Client: Which surface of the target, an antitoxin SocA-like Panacea domain-containing protein from Alphaproteobacteria, does this 65-residue minibinder cover?

The target is: MTTVSSQTVANAFISLAKQRNKMLTPMQVLKLVYLAHGWTLGYTGKPLIHDKIEAWKYGPVVPALYETIRAYRSAPIPYPVPAPPDEQLSDEQSDMIRRVYNTYENMDGIQLSNLTHQQNTPWDKIYNQGTGDWAGIPDTLIKEFYQKKVAANGEEA

The starting binder is: FNEALLEQLKAEYEDLVFELGDLDHAPGGDSNSEEAKELRKEIHEKMEKKYDLIMKLSQENKEDQ

Predicted complex (target, then binder):
Amino acid sequence: MTTVSSQTVANAFISLAKQRNKMLTPMQVLKLVYLAHGWTLGYTGKPLIHDKIEAWKYGPVVPALYETIRAYRSAPIPYPVPAPPDEQLSDEQSDMIRRVYNTYENMDGIQLSNLTHQQNTPWDKIYNQGTGDWAGIPDTLIKEFYQKKVAANGEEA
Amino acid sequence: FNEALLEQLKAEYEDLVFELGDLDHAPGGDSNSEEAKELRKEIHEKMEKKYDLIMKLSQENKEDQ
């Protein structure tokens, strides 16, 4: 399974929302991409995206995706964002993204932000009450956290 | 109860999240200047007030169900 850009995953979420007559805000997209990466690590042990993930004040952020979408602010994103043209999602990757969308589809950006910057999350361990601001969140921490979530659902990683 | 007000407050909060992100993380920015420090404080104060109101209104919506 080959990793992809965060923008390719973002566009998959935007397409899923459009199929259901919805649009996602930039804050939803940022958090959904992170969550998809986390669950992919949890279920498969392999990363979904190759972009760096950082600890910011309001949770984990993929800076490359932030830069792509920040001009929208709070405005729902109506069309695909610029992404590398030669990337394609595998069936397994597309299925994971769809499962993540279904799990979180009723949560707004504020709720998703709150979910991802709770105590004892990968974000919390790196952010460390501000001393780790801007620090990279390693995939090993994210994998460990989401593998525990998978095990709690009765599935072994 | 005003669902439109709740949605407006959520949008305003999200706008402030991106203003803060731009202040702290945009290329070429000087997040340590005295001007940036004061602006950050103002953004945080606005965010806290909006968050509290969003949570209060969300609780009232649940109770009305």

Consultant: It covers a patch of helices and loops that mixes aromatic, aliphatic and charged side chains. The binder's first helix runs from target Asp108 and Ile110, past Met27 and Tyr66, to Trp56 and Trp134, with support from its second helix. All structures, and all verdicts on whether binding rises, falls or holds, are computed rather than measured.

Client: If Asp15Lys/Phe18Met/His25Ser were the only difference from the start, our parent sequence, would binding remain the same?

Consultant: No, predicted binding falls sharply. In the parent, Asp15 hydrogen-bonds to target Ser74, Phe18 nestles among target Pro26, Leu30, Tyr66, Arg70 and Arg73, and His25 meets both target tryptophans. The variant cannot be placed reliably, so its contacts are unknown.

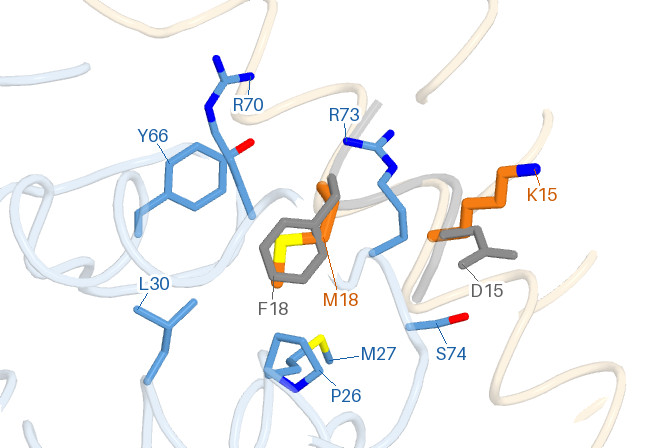
Phe18Met and Asp15Lys, old side chains gray and new ones orange, with target residues including Tyr66, Arg73 and Ser74 in blue. Each close-up shows one of several predicted models, with close polar atoms joined by dashes; the text counts only contacts that most of the models share.

Client: Is the Tyr13Met/Val17Met/His25Ser variant a poorer binder than the parent sequence?

Consultant: Yes, it is predicted to be much poorer, with no trustworthy pose. The original residues touch target Ile110, Met27 and the tryptophans respectively, so the first helix may lose support at several points.

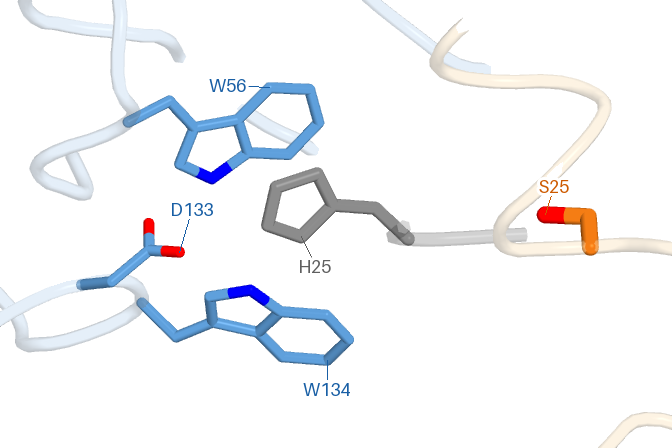
His25Ser, overlaid on the parent's pose, near target Trp56, Asp133 and Trp134.

Client: How does Phe18Met/Gly21Glu affect binding strength?

Consultant: Computed strength decreases. Met18 keeps most of the ring's neighbours but misses target Leu30. Glu21 reaches target Trp56 and the Tyr58 backbone, yet binder Asp22 and His44 each lose a hydrogen bond, which may outweigh those gains.

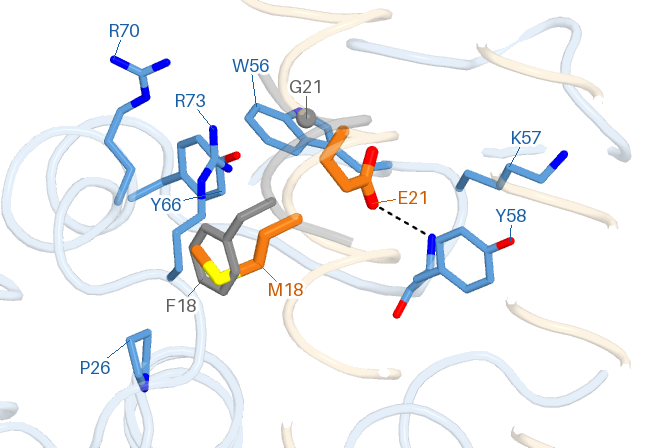
Phe18Met and Gly21Glu with target Trp56, Tyr58 and Tyr66.

Client: Would binding stay the same with Asp24Arg/His25Tyr/Ser31Pro?

Consultant: No, it is predicted to increase, and this becomes the parent sequence. Arg24 keeps target Trp134 while adding Trp56 and a salt bridge to Glu54. Tyr25 leaves target Trp134, retains Trp56, gains Tyr66 and hydrogen-bonds to Glu67. In the binder's loop, Pro31 now rests on target Trp134. Charge pairing and broader packing plausibly both help.

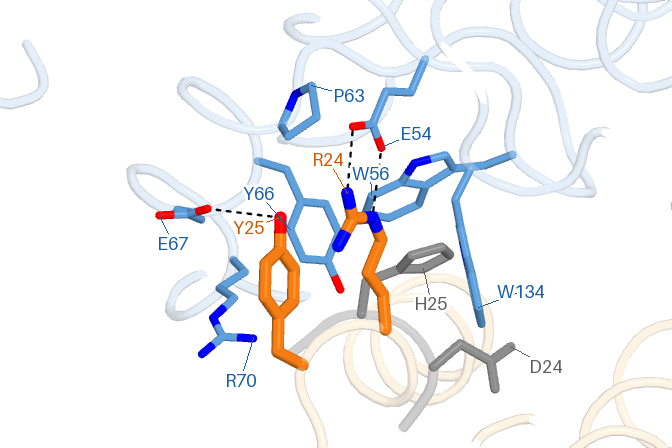
His25Tyr and Asp24Arg with target Glu54, Trp56, Glu67 and Trp134.

Client: Does Leu20Phe/Gly29Leu make a poorer binder than this new parent?

Consultant: No, a better one in the predictions, and both changes carry forward. Phe20 lies against target Lys57 and Tyr58 as leucine does, and its flat ring may fit them better. Position 29 has no lasting target contact either way, though an indirect contribution is possible.

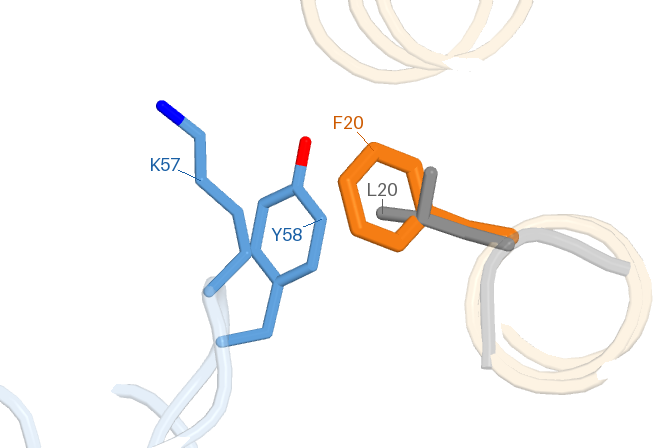
Leu20Phe beside target Lys57 and Tyr58.

Client: What is the impact of Glu14Asp/Phe18Ile?

Consultant: Predicted binding drops steeply, and no dependable pose emerges. Aspartate may be too short to keep Glu14's hydrogen bond to target Thr25, while branched isoleucine may fit poorly where the ring sits.

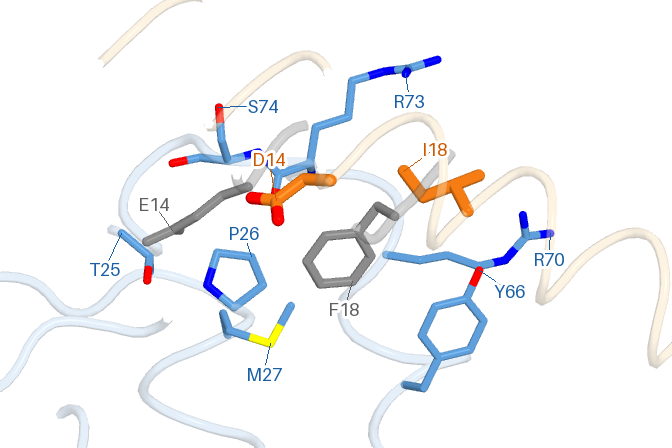
Phe18Ile and Glu14Asp with target Thr25, Met27 and Tyr66.

Client: If only Ala11Thr/Glu14Leu/Arg24Ser differed from the parent sequence, would binding hold?

Consultant: No, it is expected to decrease greatly. Position 11 loses its backbone hydrogen bond to target Ser74. Leu14 gains target Ile110 but cannot hydrogen-bond to Thr25, and Ser24 gives up target Glu54 and Trp56. Extra nonpolar contact apparently fails to replace these links.

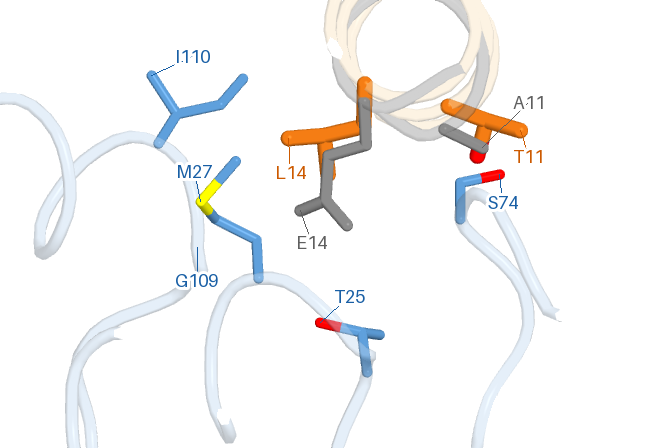
Glu14Leu and Ala11Thr with target Thr25, Ser74 and Ile110.

Client: Is the Phe18Tyr/Phe20Tyr/Tyr25Phe variant a poorer binder?

Consultant: Yes, far poorer by prediction, although only hydroxyl groups differ. Tyr18 hydrogen-bonds to the target's Arg73 backbone but leaves Pro26, Leu30 and Arg70. Tyr20 gains hydrogen bonds to target Lys57, Asp133 and Trp134, while Phe25 trades target Trp56 for Pro63. Binder residues 11, 14 and 15 all lose hydrogen bonds, suggesting that the helix shifts.

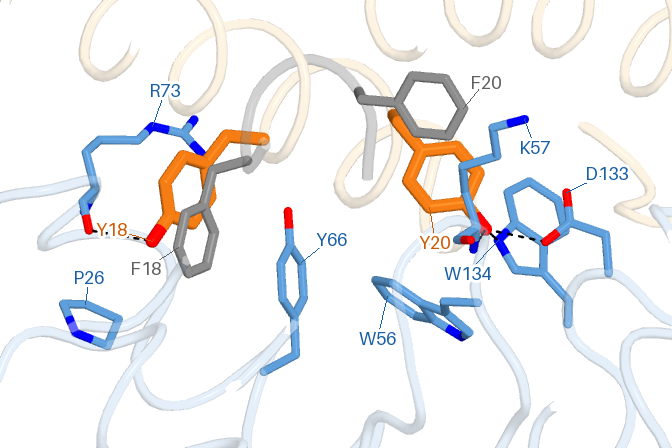
Phe18Tyr and Phe20Tyr with target Lys57, Arg73, Asp133 and Trp134.

Client: What does Gln8Arg/Gly21Ser/Met47Ala do to binding strength?

Consultant: Modelled strength increases, making this the parent sequence. Ser21 settles against target Trp56 and Tyr66, which glycine only grazes. Ala47, in the second helix, largely withdraws from target Tyr58, while binder Val17 and His44 now pack there. Arg8 stays off the target. A snugger fit is plausible, but no single change can claim it.

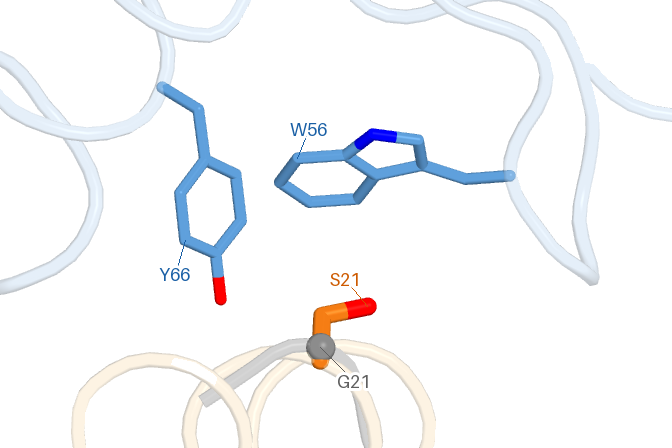
Gly21Ser beside target Trp56 and Tyr66.

Client: With Glu7Gln/Lys49Ala/Asp64Ala, would binding remain the same?

Consultant: Yes, predicted binding is about the same. None of these helical positions engages the target steadily, before or after, which probably explains why their charges matter little. The parent sequence stays.

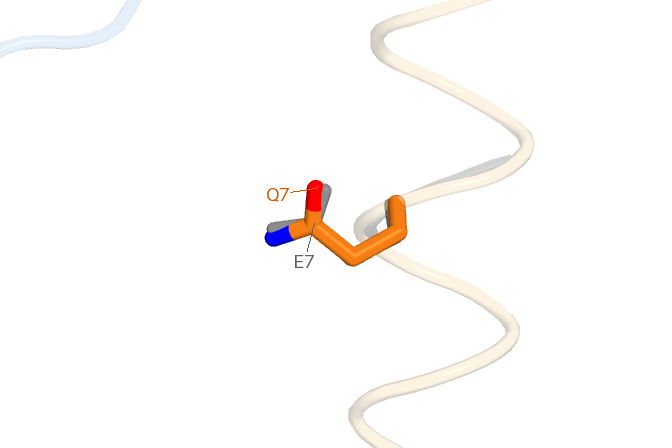
Glu7Gln, with no target residue close enough to draw.

Client: Is Glu48Gln/Asp64Ala a poorer binder than the parent?

Consultant: No, it is computed to be roughly equivalent, and is not adopted. Both second-helix positions lack a persistent target partner, whether acidic or neutral.

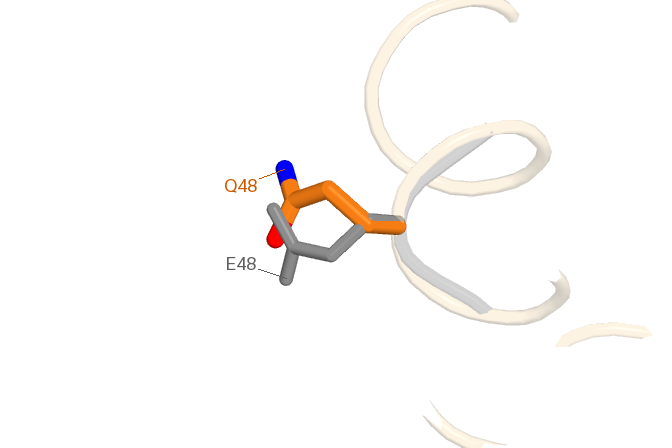
Glu48Gln, with no target residue within drawing range.

Client: Tell me the impact of Lys10Arg/Arg40Ile/Tyr51Ala.

Consultant: Predicted strength falls a long way. Arg10 preserves the salt bridge to target Asp108, but Ile40 loses arginine's contact with target Trp134. Ala51 loses the packing on target Ile110 and the hydrogen bond to Asn114. Binder His44 also loses packing, so weakened second-helix support is the likely cause.

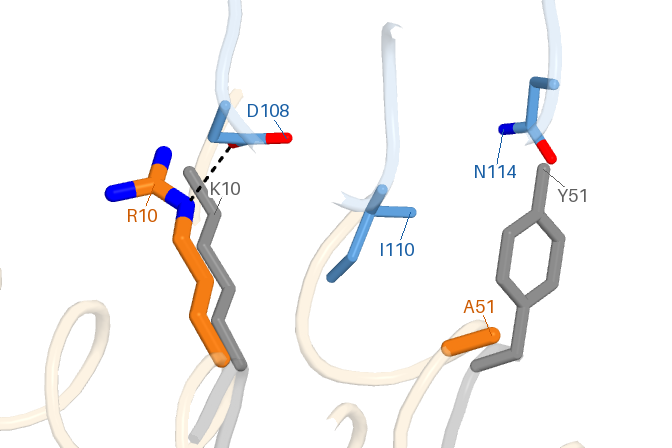
Lys10Arg and Tyr51Ala with target Asp108, Ile110 and Asn114.

Client: If Lys10Arg/Asp15Asn/Arg24Lys were the only difference, would binding be preserved?

Consultant: Yes, it is expected to stay about level, and the parent is retained. Arg10 still pairs with target Asp108, Asn15 hydrogen-bonds to target Ser74, and Lys24 pairs with target Glu54. These positions seem to accept substitutes that do the same chemical job.

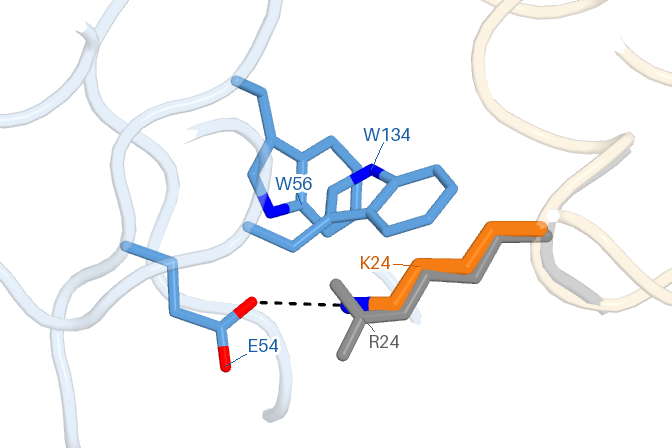
Arg24Lys with target Glu54, Trp56 and Trp134.

Client: Does the Val17Leu/Phe18Gly/Tyr25Val variant bind less well?

Consultant: Yes, it is modelled as a poorer binder. Leu17 keeps target Met27 and Tyr58, but Gly18 retains only a backbone hydrogen bond to target Tyr66, and Val25 loses target Trp56 and Tyr66. Lost aromatic packing probably matters, though the contacts do not explain why removing both rings costs less than some subtler variants do.

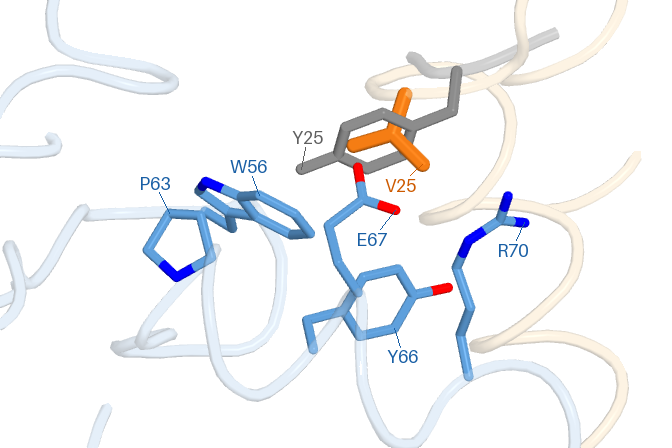
Tyr25Val with target Trp56, Tyr66, Glu67 and Arg70.

Client: How does binding respond to Glu14Ile/Phe18Met/Arg24Asn?

Consultant: It is predicted to weaken greatly. Ile14 gains target Ile110 but loses the Thr25 hydrogen bond, and Met18 again misses target Leu30. Asn24 hydrogen-bonds to target Trp134 while giving up Glu54 and Trp56. These losses may add up.

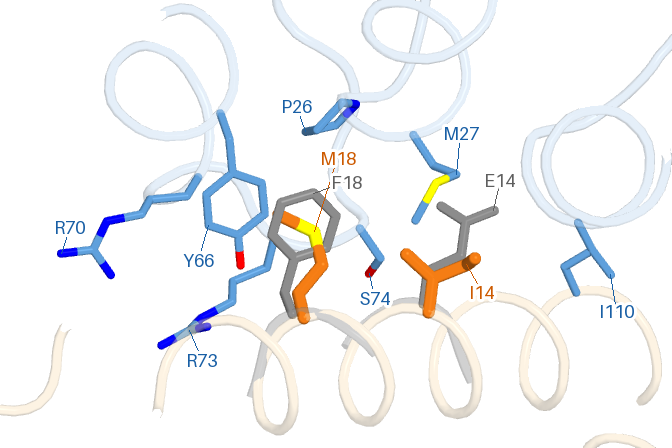
Phe18Met and Glu14Ile with target Pro26, Met27, Tyr66 and Ile110.

Client: Would Val17Tyr/Arg40Ile/Tyr51Asn leave binding unchanged?

Consultant: No, computed binding decreases sharply. Tyr17 keeps valine's partners, but Ile40 leaves target Trp134, and Asn51 hydrogen-bonds to target Asn114 without covering Ile110. Binder Arg24 also switches from target Glu54 to Asp133. Keeping the hydrogen bond at position 51 is evidently not enough here.

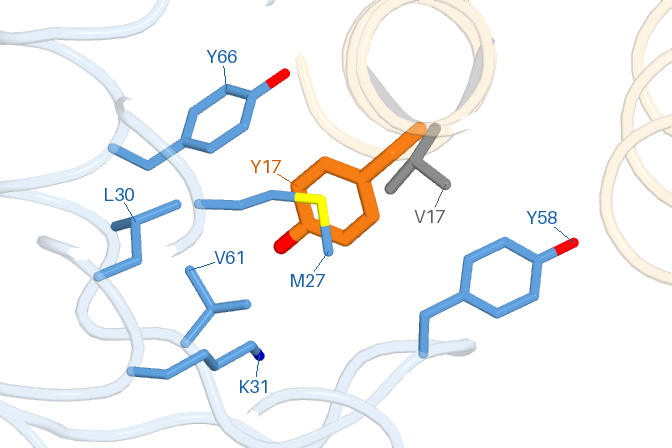
Val17Tyr with target Met27, Leu30 and Tyr58.

Client: Is Lys10Leu/Glu14Arg a poorer binder than the parent sequence?

Consultant: Yes, the prediction is poorer. Leu10 touches target Ile110 but cannot form a salt bridge with Asp108. Arg14 exchanges the hydrogen bond to target Thr25 for one to the Ser74 backbone, and binder Ala11 loses its own bond to that serine. Either change could be responsible.

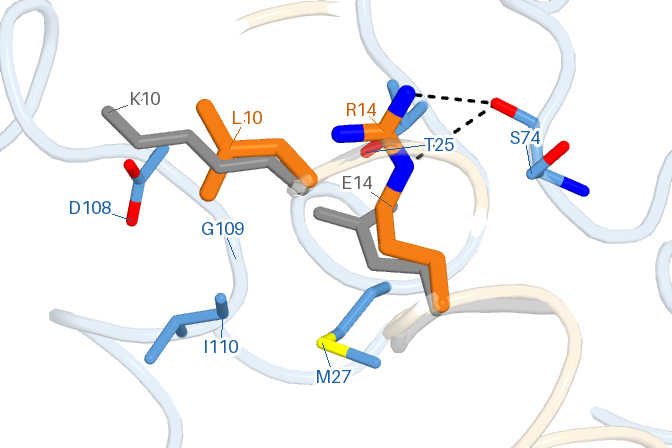
Glu14Arg and Lys10Leu with target Thr25, Ser74 and Asp108.

Client: What effect does Lys10Leu/Phe20Trp/Pro31Trp have?

Consultant: Expected binding strength decreases. The new tryptophans reach only the partners their predecessors already have, while Leu10 again lacks the salt bridge and binder Arg40 loses target Trp134. The added bulk seemingly does not compensate.

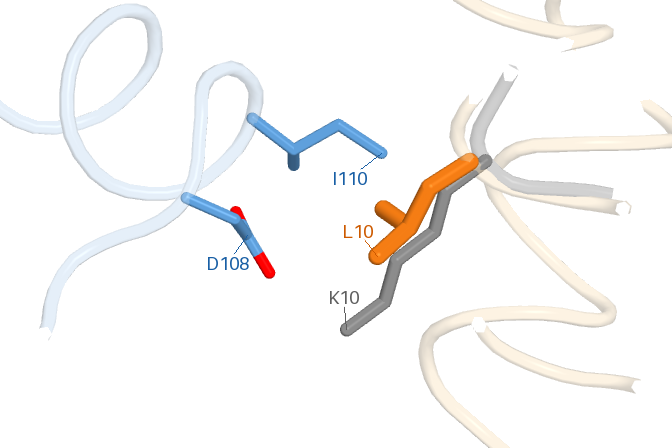
Lys10Leu beside target Asp108 and Ile110.

Client: Which design comes out best overall?

Consultant: The one combining Asp24Arg/His25Tyr/Ser31Pro, Leu20Phe/Gly29Leu and Gln8Arg/Gly21Ser/Met47Ala. It is predicted to bind far better than the start, with a confidently modelled interface.

Its sequence is: FNEALLERLKAEYEDLVFEFSDLRYAPGLDPNSEEAKELRKEIHEKAEKKYDLIMKLSQENKEDQ

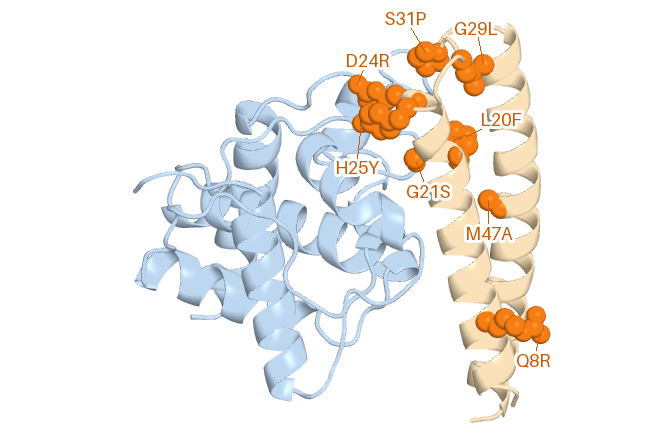
The whole final complex, target pale blue and binder pale orange, with side chains that differ from the start as orange spheres.

Client: So what does this target want from a binder?

Consultant: The predictions favor a first helix with aromatic packing flanked by polar anchors, although changes come in groups, so individual roles are inferred. Phe18 fills the site around target Pro26, Leu30 and Tyr66, Phe20 covers target Lys57 and Tyr58, and Tyr25 and small Ser21 meet target Trp56 and Tyr66. Tyr13 and Val17 add packing on target Ile110 and Met27.

The favored anchors are positive side chains at 10 and 24 for target Asp108 and Glu54, glutamate at 14 for target Thr25, and aspartate or asparagine at 15 for target Ser74. Beyond that helix, Pro31 and Arg40 rest on target Trp134, His44 holds target Tyr58, and Tyr51 offers a ring and hydroxyl to target Ile110 and Asn114.

The predictions argue against replacing Phe18 or Glu14, removing the positive charge at 10 or 24, or stripping Arg40 and Tyr51 together, since every such variant fares worse, even when new contacts appear.